# Mutating an antibody Fv against Actinomyces thioredoxin

The target, thioredoxin from Actinomyces: MPHCKALRGDDFEVAVAASELPVVVDFWAAWCGPCRQIAPAVEELAQEMQAQARFYKVDVDANPDIARMHGIKTIPTFLVFRGNQVVHRFGGARPKAAMRQEILRTLR

The starting Fv: VH: QVQLQQSAAELARPGASVKMSCKASGYTFTDYGMHWIKQRPGQGLEWIGYIQPEFDFTEYNQKFRDKTTLTADKSSSTAYMQLSSLTSEDSAVYYCARLDFLRRSFDYWGQGTLVTVSA VL: QAVVTQESALTTSPGETVTLTCRSSTGAVITGKSANWVQEKPDHLFTGLIGGTSNRVPGVPARFSGSLIGDKAALTITGAQTEDEAIYFCALGGMGGLVFGGGTKLTVL

Predicted starting complex, target first:
Amino acid sequence: MPHCKALRGDDFEVAVAASELPVVVDFWAAWCGPCRQIAPAVEELAQEMQAQARFYKVDVDANPDIARMHGIKTIPTFLVFRGNQVVHRFGGARPKAAMRQEILRTLR
Amino acid sequence: QVQLQQSAAELARPGASVKMSCKASGYTFTDYGMHWIKQRPGQGLEWIGYIQPEFDFTEYNQKFRDKTTLTADKSSSTAYMQLSSLTSEDSAVYYCARLDFLRRSFDYWGQGTLVTVSA
Amino acid sequence: QAVVTQESALTTSPGETVTLTCRSSTGAVITGKSANWVQEKPDHLFTGLIGGTSNRVPGVPARFSGSLIGDKAALTITGAQTEDEAIYFCALGGMGGLVFGGGTKLTVL
């Protein structure tokens, strides 16, 4: 069972709003080379940080309405939620350590 | 209306550098990635790379990674491409083109900047 | 690196249906990659037509459609017009890696 779980449009709002931890959402698509390049690192972060944040991924081809609602204009893009509020966004294919730092800045 | 206005033609010597611009208007500059494409006479099109201004993120075709530098200035809605260590193989017309991320289409193109490298 | 192949030239007549094709040397058009179609008219006038294999750019006439046919991407012009005489480029791939074909010169007589 992967630690970075796929979300579908039906489940997105409930999963994000119900989380007791901050939620990191990875917006991606199969045609996105950079997205596939970082996918293993995102899974590692999801496992390593599971006490601090919940990790999900959203395929923008399967969920264009979610991508539009949250203003996703490029991928990979990461949104960090606390409850129903986006508290941070960052993007691009970055080294694992850089992605960790972006997420850690939001954990207070 | 969306427009991409590119800078004037460049004449340069081998070994020099040139920096060209692509000024965007009629849309929110940070909402779209800006791609650069090279066209040599009779040789079709080559994708160079892109910049996403929101995150200042770039990706390059490996062929051009050591040749090109892509930057953007959000305050002026302008993307830049610098070509370094010019050779005759760099003589071409260079285009900027906007990518609509969700449609995955190059919907608007600049008029091109001609670069001529001569000894 | 993959090579993207298009017909070098095609001739059609006003009112006819013509289909341009675009093939990757890897045969991978259907494996999550998408096709982009762009029109070049005289004086380096480029206009986007299709992205994501089938998504028409707003404002592009409905006679232009994109699809997959077997292992190829296809641009179909249903009811070609004289103004459609142009060079048509396809690009295959996604963000971080696009390869253009050599272009198809379409003549409308």
């Amino acid at each position: 069972m992967p630690h970075c779980k796929a979300l579908r449009g039906d489940d997105f709002e409930v999963a994000v709003a119900a989380s007791e931890l901050p939620v990191v959402v990875d917006f991606w698509a199969a045609w996105c080379g950079p997205c596939r390049q970082i996918a293993p690192a995102v899974e590692e972060l999801a496992q390593e940080m599971q006490a601090q944040a919940r990790f999900y991924k959203v395929d923008v081809d399967a969920n264009p309405d979610i991508a539009r609602m949250h203003g996703i204009k490029t991928i990979p893009t990461f949104l960090v939620f606390r409850g129903n509020q986006v508290v941070h966004r960052f993007g691009g294919a970055r080294p694992k350590a850089a992605m960790r730092q972006e997420i850690l800045r939001t954990l207070r | 209306q969306v427009q991409l206005q590119q800078s004037a033609a460049e004449l340069a010597r081998p070994g020099a550098s040139v920096k060209m611009s692509c000024k965007a208007s009629g849309y929110t500059f940070t909402d779209y990635g800006m791609h650069w494409i090279k066209q040599r006479p009779g040789q079709g099109l080559e994708w160079i790379g892109y910049i996403q201004p929101e995150f200042d993120f770039t990706e390059y075709n490996q062929k051009f990674r050591d040749k090109t530098t892509l930057t953007a200035d959000k305050s002026s809605s302008t993307a830049y491409m610098q070509l370094s260590s010019l050779t005759s193989e760099d003589s071409a017309v260079y285009y900027c083109a906007r990518l609509d991320f969700l449609r995955r289409s190059f919907d608007y193109w600049g008029q091109g900047t001609l670069v001529t490298v001569s000894a | 690196q993959a090579v993207v192949t298009q017909e070098s030239a095609l001739t059609t007549s006003p009112g006819e249906t013509v289909t341009l094709t675009c093939r990757s040397s890897t045969g991978a058009v259907i494996t999550g990659k998408s096709a982009n179609w762009v029109q070049e008219k005289p004086d380096h006038l480029f206009t986007g037509l299709i992205g994501g294999t089938s998504n028409r750019v707003p404002g592009v006439p409905a006679r232009f459609s994109g699809s997959l046919i077997g292992d190829k991407a296809a641009l179909t012009i249903t009811g070609a017009q004289t103004e459609d005489e142009a060079i048509y480029f396809c690009a295959l791939g996604g963000m971080g890696g696009l390869v253009f074909g050599g272009g198809t010169k379409l003549t409308v007589l």

The site lies beside thioredoxin's redox-active cysteines. The heavy chain's CDR-H3 meets target loop residues Trp31, Val60, Asp61 and Ile72 to Ile75, while CDR-H2 reaches Thr74, helical Pro34, and a strand and loop running from Arg89 to Ala93.

Binder residues are marked VH or VL and numbered sequentially along each chain; unmarked residues are the target's. All structures and changes in binding here are computed, not measured. Each variant is compared with the template, the best design so far.

## VH glutamine 52 to arginine

The predicted affinity of the arginine variant comes out far behind the template's. VH Gln52, in CDR-H2, rests against Thr74. With arginine there is no reliable pose to inspect, though a long, charged side chain may simply not fit.

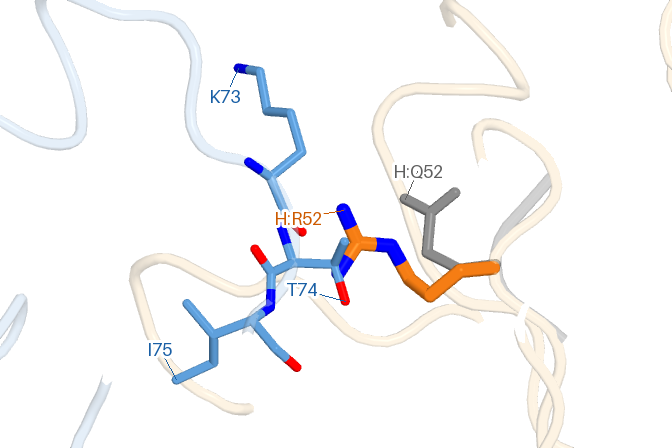
VH glutamine 52 to arginine, overlaid on the template's pose near Lys73, Thr74 and Ile75, with the old side chain gray, the new one orange and target residues blue. The close-ups each come from a single predicted structure, whose polar contacts are dashed; the text counts only contacts that most of the models share.

## VH glutamate 59 to glutamine

Glutamine here may well bind less tightly than the template, by prediction. VH Glu59 lies against Pro34, and the variant cannot be placed with confidence. That nonpolar contact doesn't explain why losing the charge should matter.

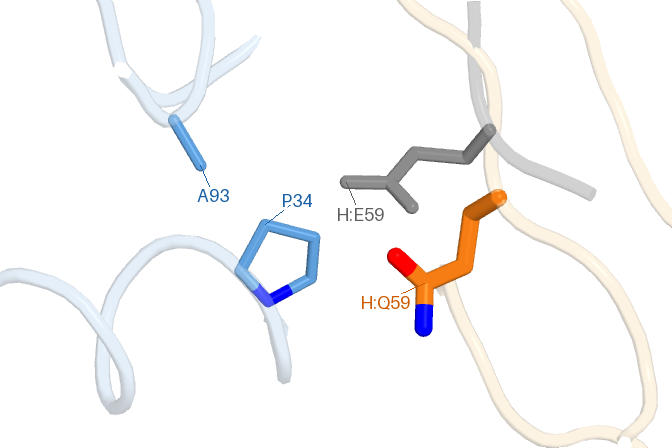
VH glutamate 59 to glutamine, with Pro34 and Ala93.

## VH phenylalanine 101 to arginine

This variant is predicted to perform far worse. In CDR-H3, VH Phe101 nestles among Trp31, Val60 and Ile72 to Ile75. The arginine complex is too uncertain to read, but a positive charge probably suits neither this largely greasy patch nor nearby Lys73.

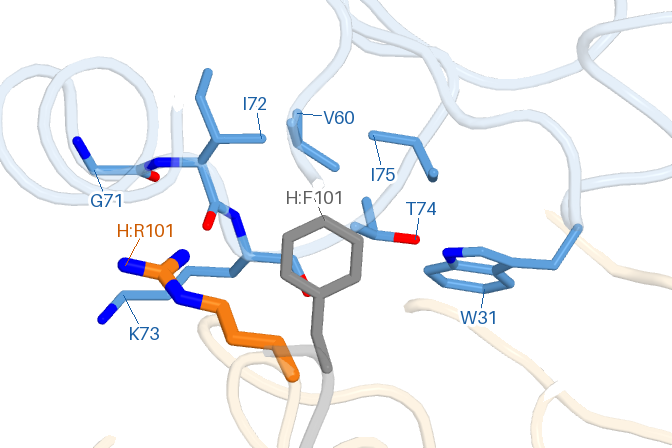
VH phenylalanine 101 to arginine, overlaid on the template's pose near Trp31, Val60 and Gly71 to Ile75.

## VH glycine 33 to isoleucine

With isoleucine here, the modelled Fv outperforms the template by a wide margin. The CDR-H1 glycine has no lasting contact, whereas isoleucine presses on Thr74, plausibly filling empty space. VH Tyr50 also gains Pro34, VH Phe57 gains Arg94 and VH Leu99 gains Trp31, though VH Phe101 lets go of Ile72. This becomes the template.

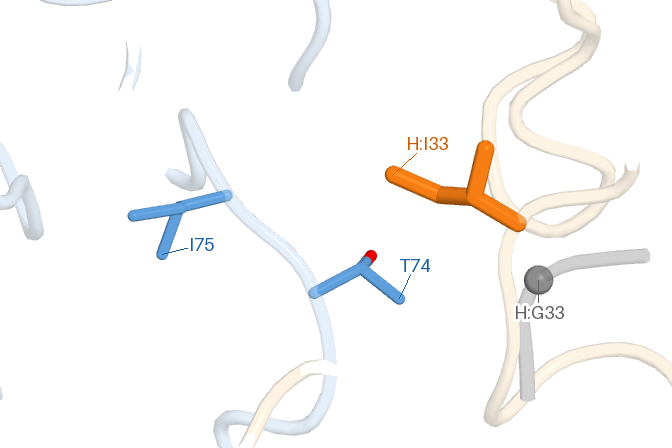
VH glycine 33 to isoleucine, with Thr74 and Ile75.

## VH glutamine 52 to leucine

The leucine variant seems, computationally, to bind less strongly. In the current template, VH Gln52 hydrogen-bonds to Thr74; leucine keeps the touch but cannot make the bond. Contacts with Thr77, Trp31 and Cys32 disappear elsewhere. Together with arginine, this suggests a need for a neutral, polar side chain.

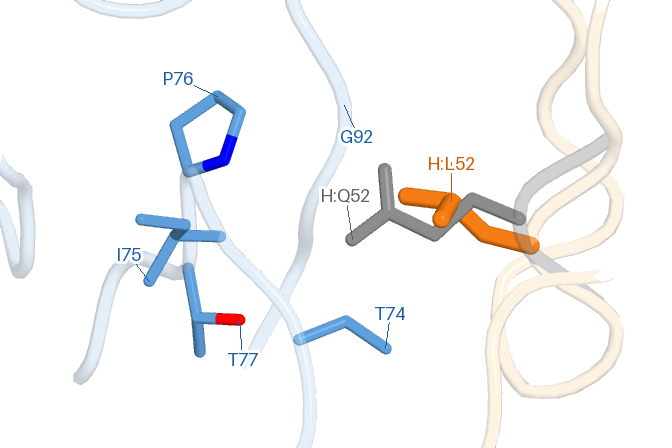
VH glutamine 52 to leucine, with Thr74 to Thr77 and Gly92.

## VH phenylalanine 57 to serine

Serine comes out ahead in predicted affinity. The CDR-H2 ring lies across Gly92, Ala93 and Arg94, and serine trades that for a hydrogen bond to the Ala93 backbone. VH Gln52 gains a bond to the Ile75 backbone, VH Glu54 one to Thr74, and VH Phe55 reaches Gly92. Perhaps removing the ring lets the loop settle, outweighing lost contacts with Pro34 and Lys73 elsewhere. The mutation is carried forward.

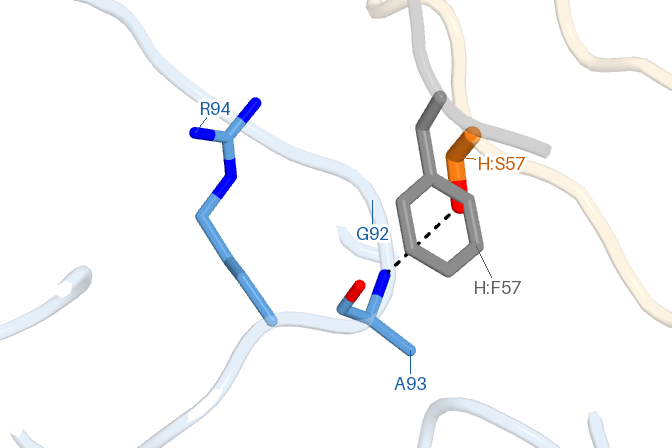
VH phenylalanine 57 to serine, with Gly92, Ala93 and Arg94.

## VH aspartate 31 to arginine

This variant is expected to bind less tightly than the template. VH Asp31, in CDR-H1, forms a salt bridge with Lys73. Arginine still touches the lysine but replaces an attraction with a like charge, the likely cost. VH Gln52 and VH Glu54 also lose contacts with Thr74.

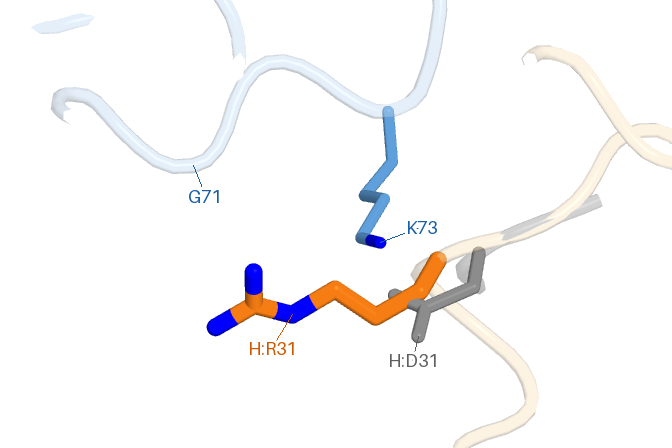
VH aspartate 31 to arginine, with Gly71 and Lys73.

## VH threonine 30 to alanine

Alanine performs on par with the template in the prediction. VH Thr30 only grazes Thr74 and alanine makes no consistent contact, so there is apparently little to lose. The template stays.

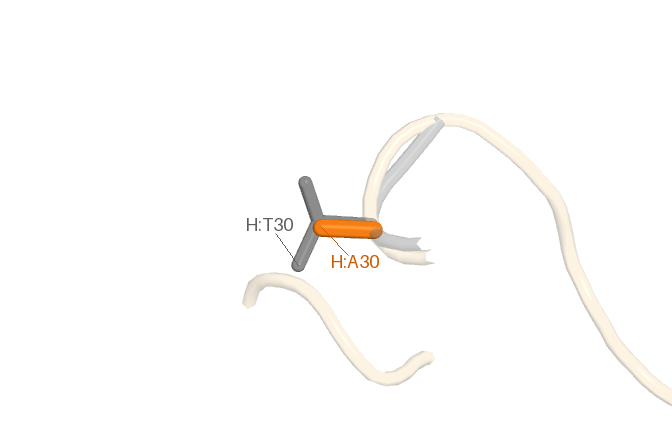
VH threonine 30 to alanine, with no target residue close enough to draw.

## VH arginine 104 to methionine

Carrying methionine, the Fv is predicted to underperform the template badly. VH Arg104, in CDR-H3, both leans on Trp31 and forms a salt bridge with Asp61. Methionine keeps only the Trp31 contact, and VH Leu99 slips off that tryptophan. The charge pair looks like the important part.

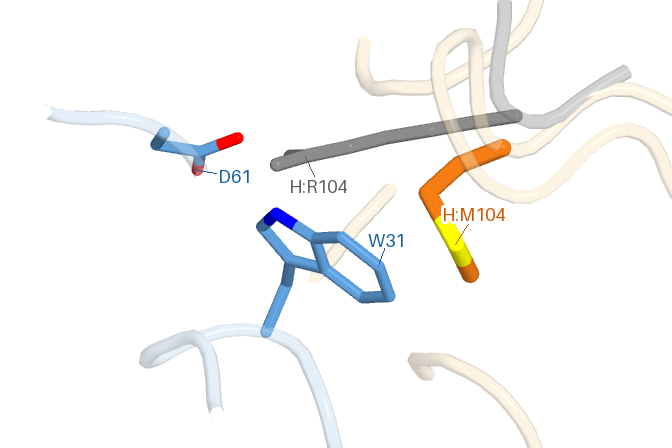
VH arginine 104 to methionine, with Trp31 and Asp61.

## VH serine 57 to lysine

The lysine variant appears to bind less strongly in the model. It retains the bond to the Ala93 backbone and adds contacts with Gly92 and Arg94. However, its positive charge sits close to Arg94's, and repulsion probably outweighs the extra packing.

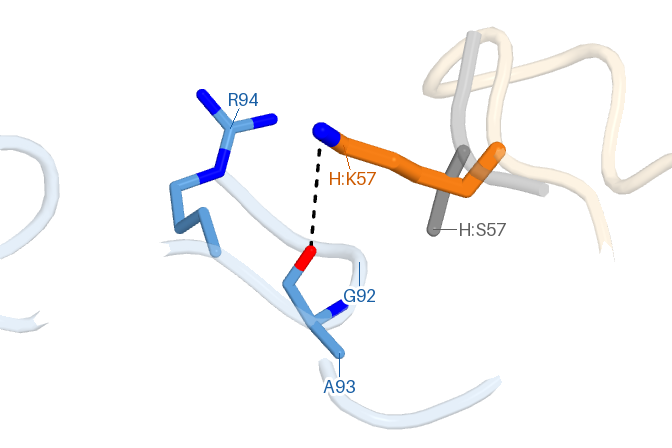
VH serine 57 to lysine, with Gly92, Ala93 and Arg94.

## VH phenylalanine 55 to asparagine

Predicted affinity falls far behind with asparagine. VH Phe55, in CDR-H2, covers Phe90, Gly91 and Gly92, where the glycines offer a flat surface for a ring. Asparagine reaches only Gly91, and neighboring VH Glu54 loses its salt bridge to Arg89. Extra contacts by VH Phe101 evidently don't compensate.

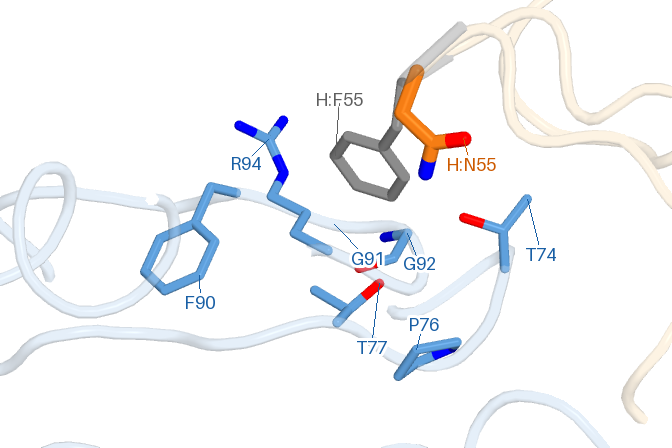
VH phenylalanine 55 to asparagine, with Thr74, Phe90 to Gly92 and nearby target residues.

## VL threonine 31 to isoleucine

This variant may well bind as tightly as the template, going by the calculation. The CDR-L1 threonine has no persistent contact and isoleucine merely brushes Ala30, probably too peripheral to matter. The mutation is not kept.

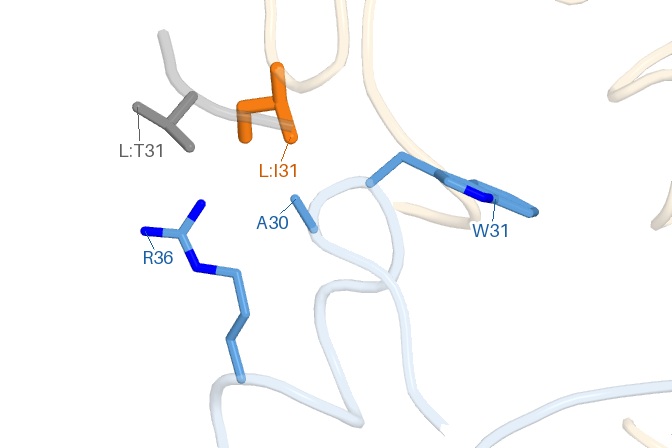
VL threonine 31 to isoleucine, with Ala30, Trp31 and Arg36.

## VH phenylalanine 55 to histidine

Histidine is predicted to perform far worse than the template. It keeps both glycine contacts but gives up Phe90 and hydrogen-bonds to Thr74, while VH Gln52 and VH Glu54 lose their own bonds to that threonine. As with asparagine, a smaller, polar group seems a poor substitute for the hydrophobic ring.

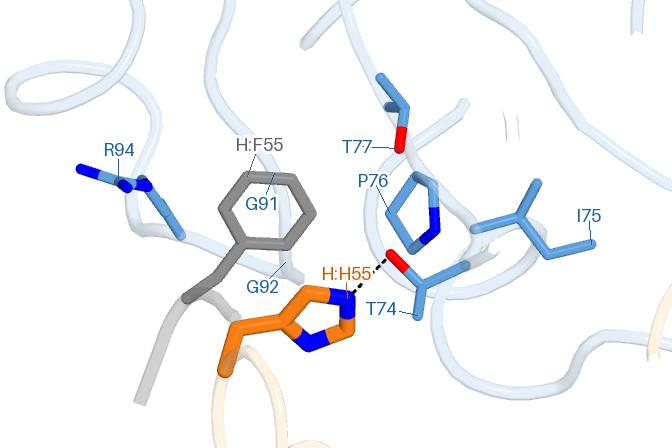
VH phenylalanine 55 to histidine, with Thr74 to Thr77, Gly91, Gly92 and Arg94.

## VH serine 57 to leucine

With leucine, the Fv roughly matches the template in predicted binding. The bond to the Ala93 backbone gives way to packing against Pro34 and Ala93, apparently a fair exchange, so that bond is not indispensable. Serine stays.

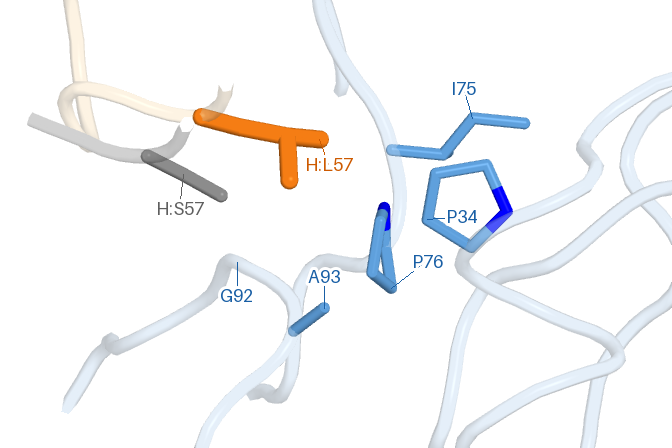
VH serine 57 to leucine, with Pro34, Ile75, Pro76, Gly92 and Ala93.

## VH phenylalanine 101 to isoleucine

The isoleucine variant is expected to bind about as strongly as the template. The ring now contacts Trp31, Val60 and Ile75; isoleucine keeps Trp31 and swaps the others for Lys73 and Thr74, while VH Gln52 loses hold of Thr74. An aromatic seems unnecessary here, but the template is unchanged.

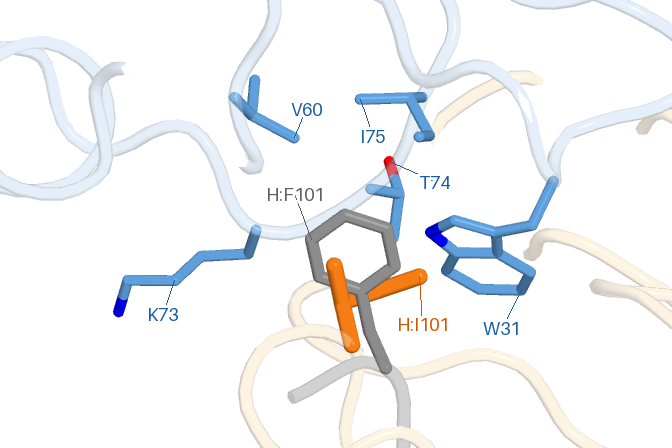
VH phenylalanine 101 to isoleucine, with Trp31, Val60 and Lys73 to Ile75.

## VH serine 57 to isoleucine

Isoleucine comes out behind in computed affinity. It loses the Ala93 bond and touches only Gly92. VH Gln52 also loses its bonds to Thr74 and Ile75, and VH Phe55 leaves Gly92. Unlike leucine, isoleucine branches right next to the backbone, which may unsettle CDR-H2.

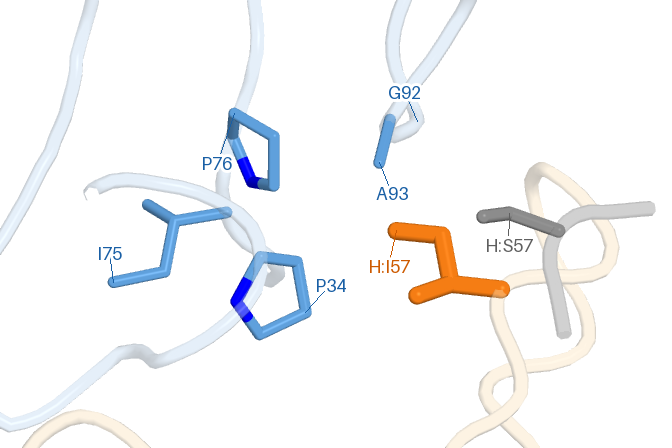
VH serine 57 to isoleucine, with Pro34, Ile75, Pro76, Gly92 and Ala93.

## VH phenylalanine 101 to threonine

The threonine variant is predicted to bind more tightly than the template. It gives up Val60, keeps Trp31 and Ile75, and adds Thr74 plus a hydrogen bond to the Lys73 backbone. Isoleucine lacks that bond, which may explain the difference. Elsewhere, VH Gln52 gains a bond to the Pro76 backbone, while VH Glu54 loses its bond to Thr74. This mutation is kept.

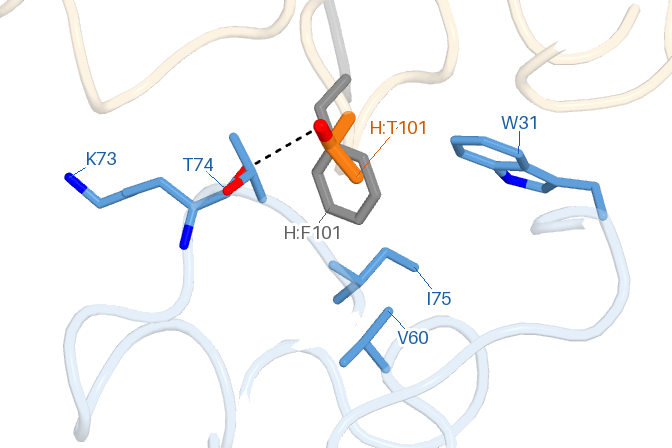
VH phenylalanine 101 to threonine, with Trp31, Val60 and Lys73 to Ile75.

## The resulting Fv

The best design combines VH Ile33, VH Ser57 and VH Thr101. It is predicted to bind far better than the start, with a confidently modelled interface.

Its sequence: VH: QVQLQQSAAELARPGASVKMSCKASGYTFTDYIMHWIKQRPGQGLEWIGYIQPEFDSTEYNQKFRDKTTLTADKSSSTAYMQLSSLTSEDSAVYYCARLDTLRRSFDYWGQGTLVTVSA VL: QAVVTQESALTTSPGETVTLTCRSSTGAVITGKSANWVQEKPDHLFTGLIGGTSNRVPGVPARFSGSLIGDKAALTITGAQTEDEAIYFCALGGMGGLVFGGGTKLTVL

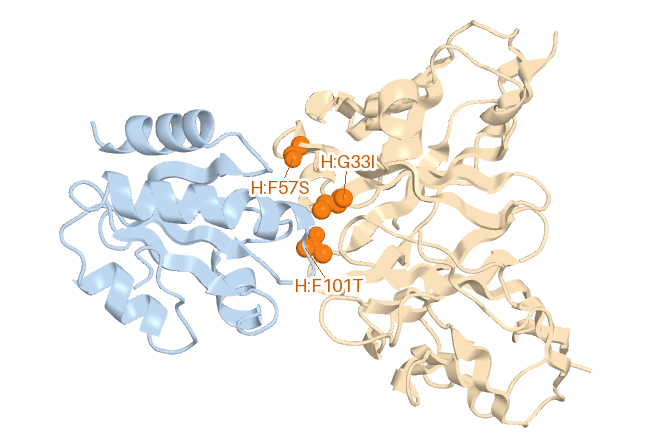
The final complex, with the target pale blue, the binder pale orange and side chains that differ from the start as orange spheres.

## What this target wants

The predictions favor a binder that grips the Lys73 to Pro76 loop, with hydrophobic bulk at VH 33, glutamine at VH 52 for hydrogen bonding, and a compact side chain at VH 101 that both packs and bonds to the backbone.

Around that core, they favor phenylalanine at VH 55 over Phe90 and Gly91, arginine at VH 104 for Asp61, and aspartate at VH 31 for Lys73. VH 57 does well with serine or leucine, and glutamate beats glutamine at VH 59 for unclear reasons. VH Glu54 pairs with Arg89 and VL Met95 covers Trp31, Cys32, Pro34 and Ile75, though neither was mutated.

The models disfavor positive charges at VH 31, 52, 57 and 101, leucine at VH 52, polar replacements at VH 55, and phenylalanine or isoleucine at VH 57. The substitutions tried at the rim, VH 30 and VL 31, make little predicted difference.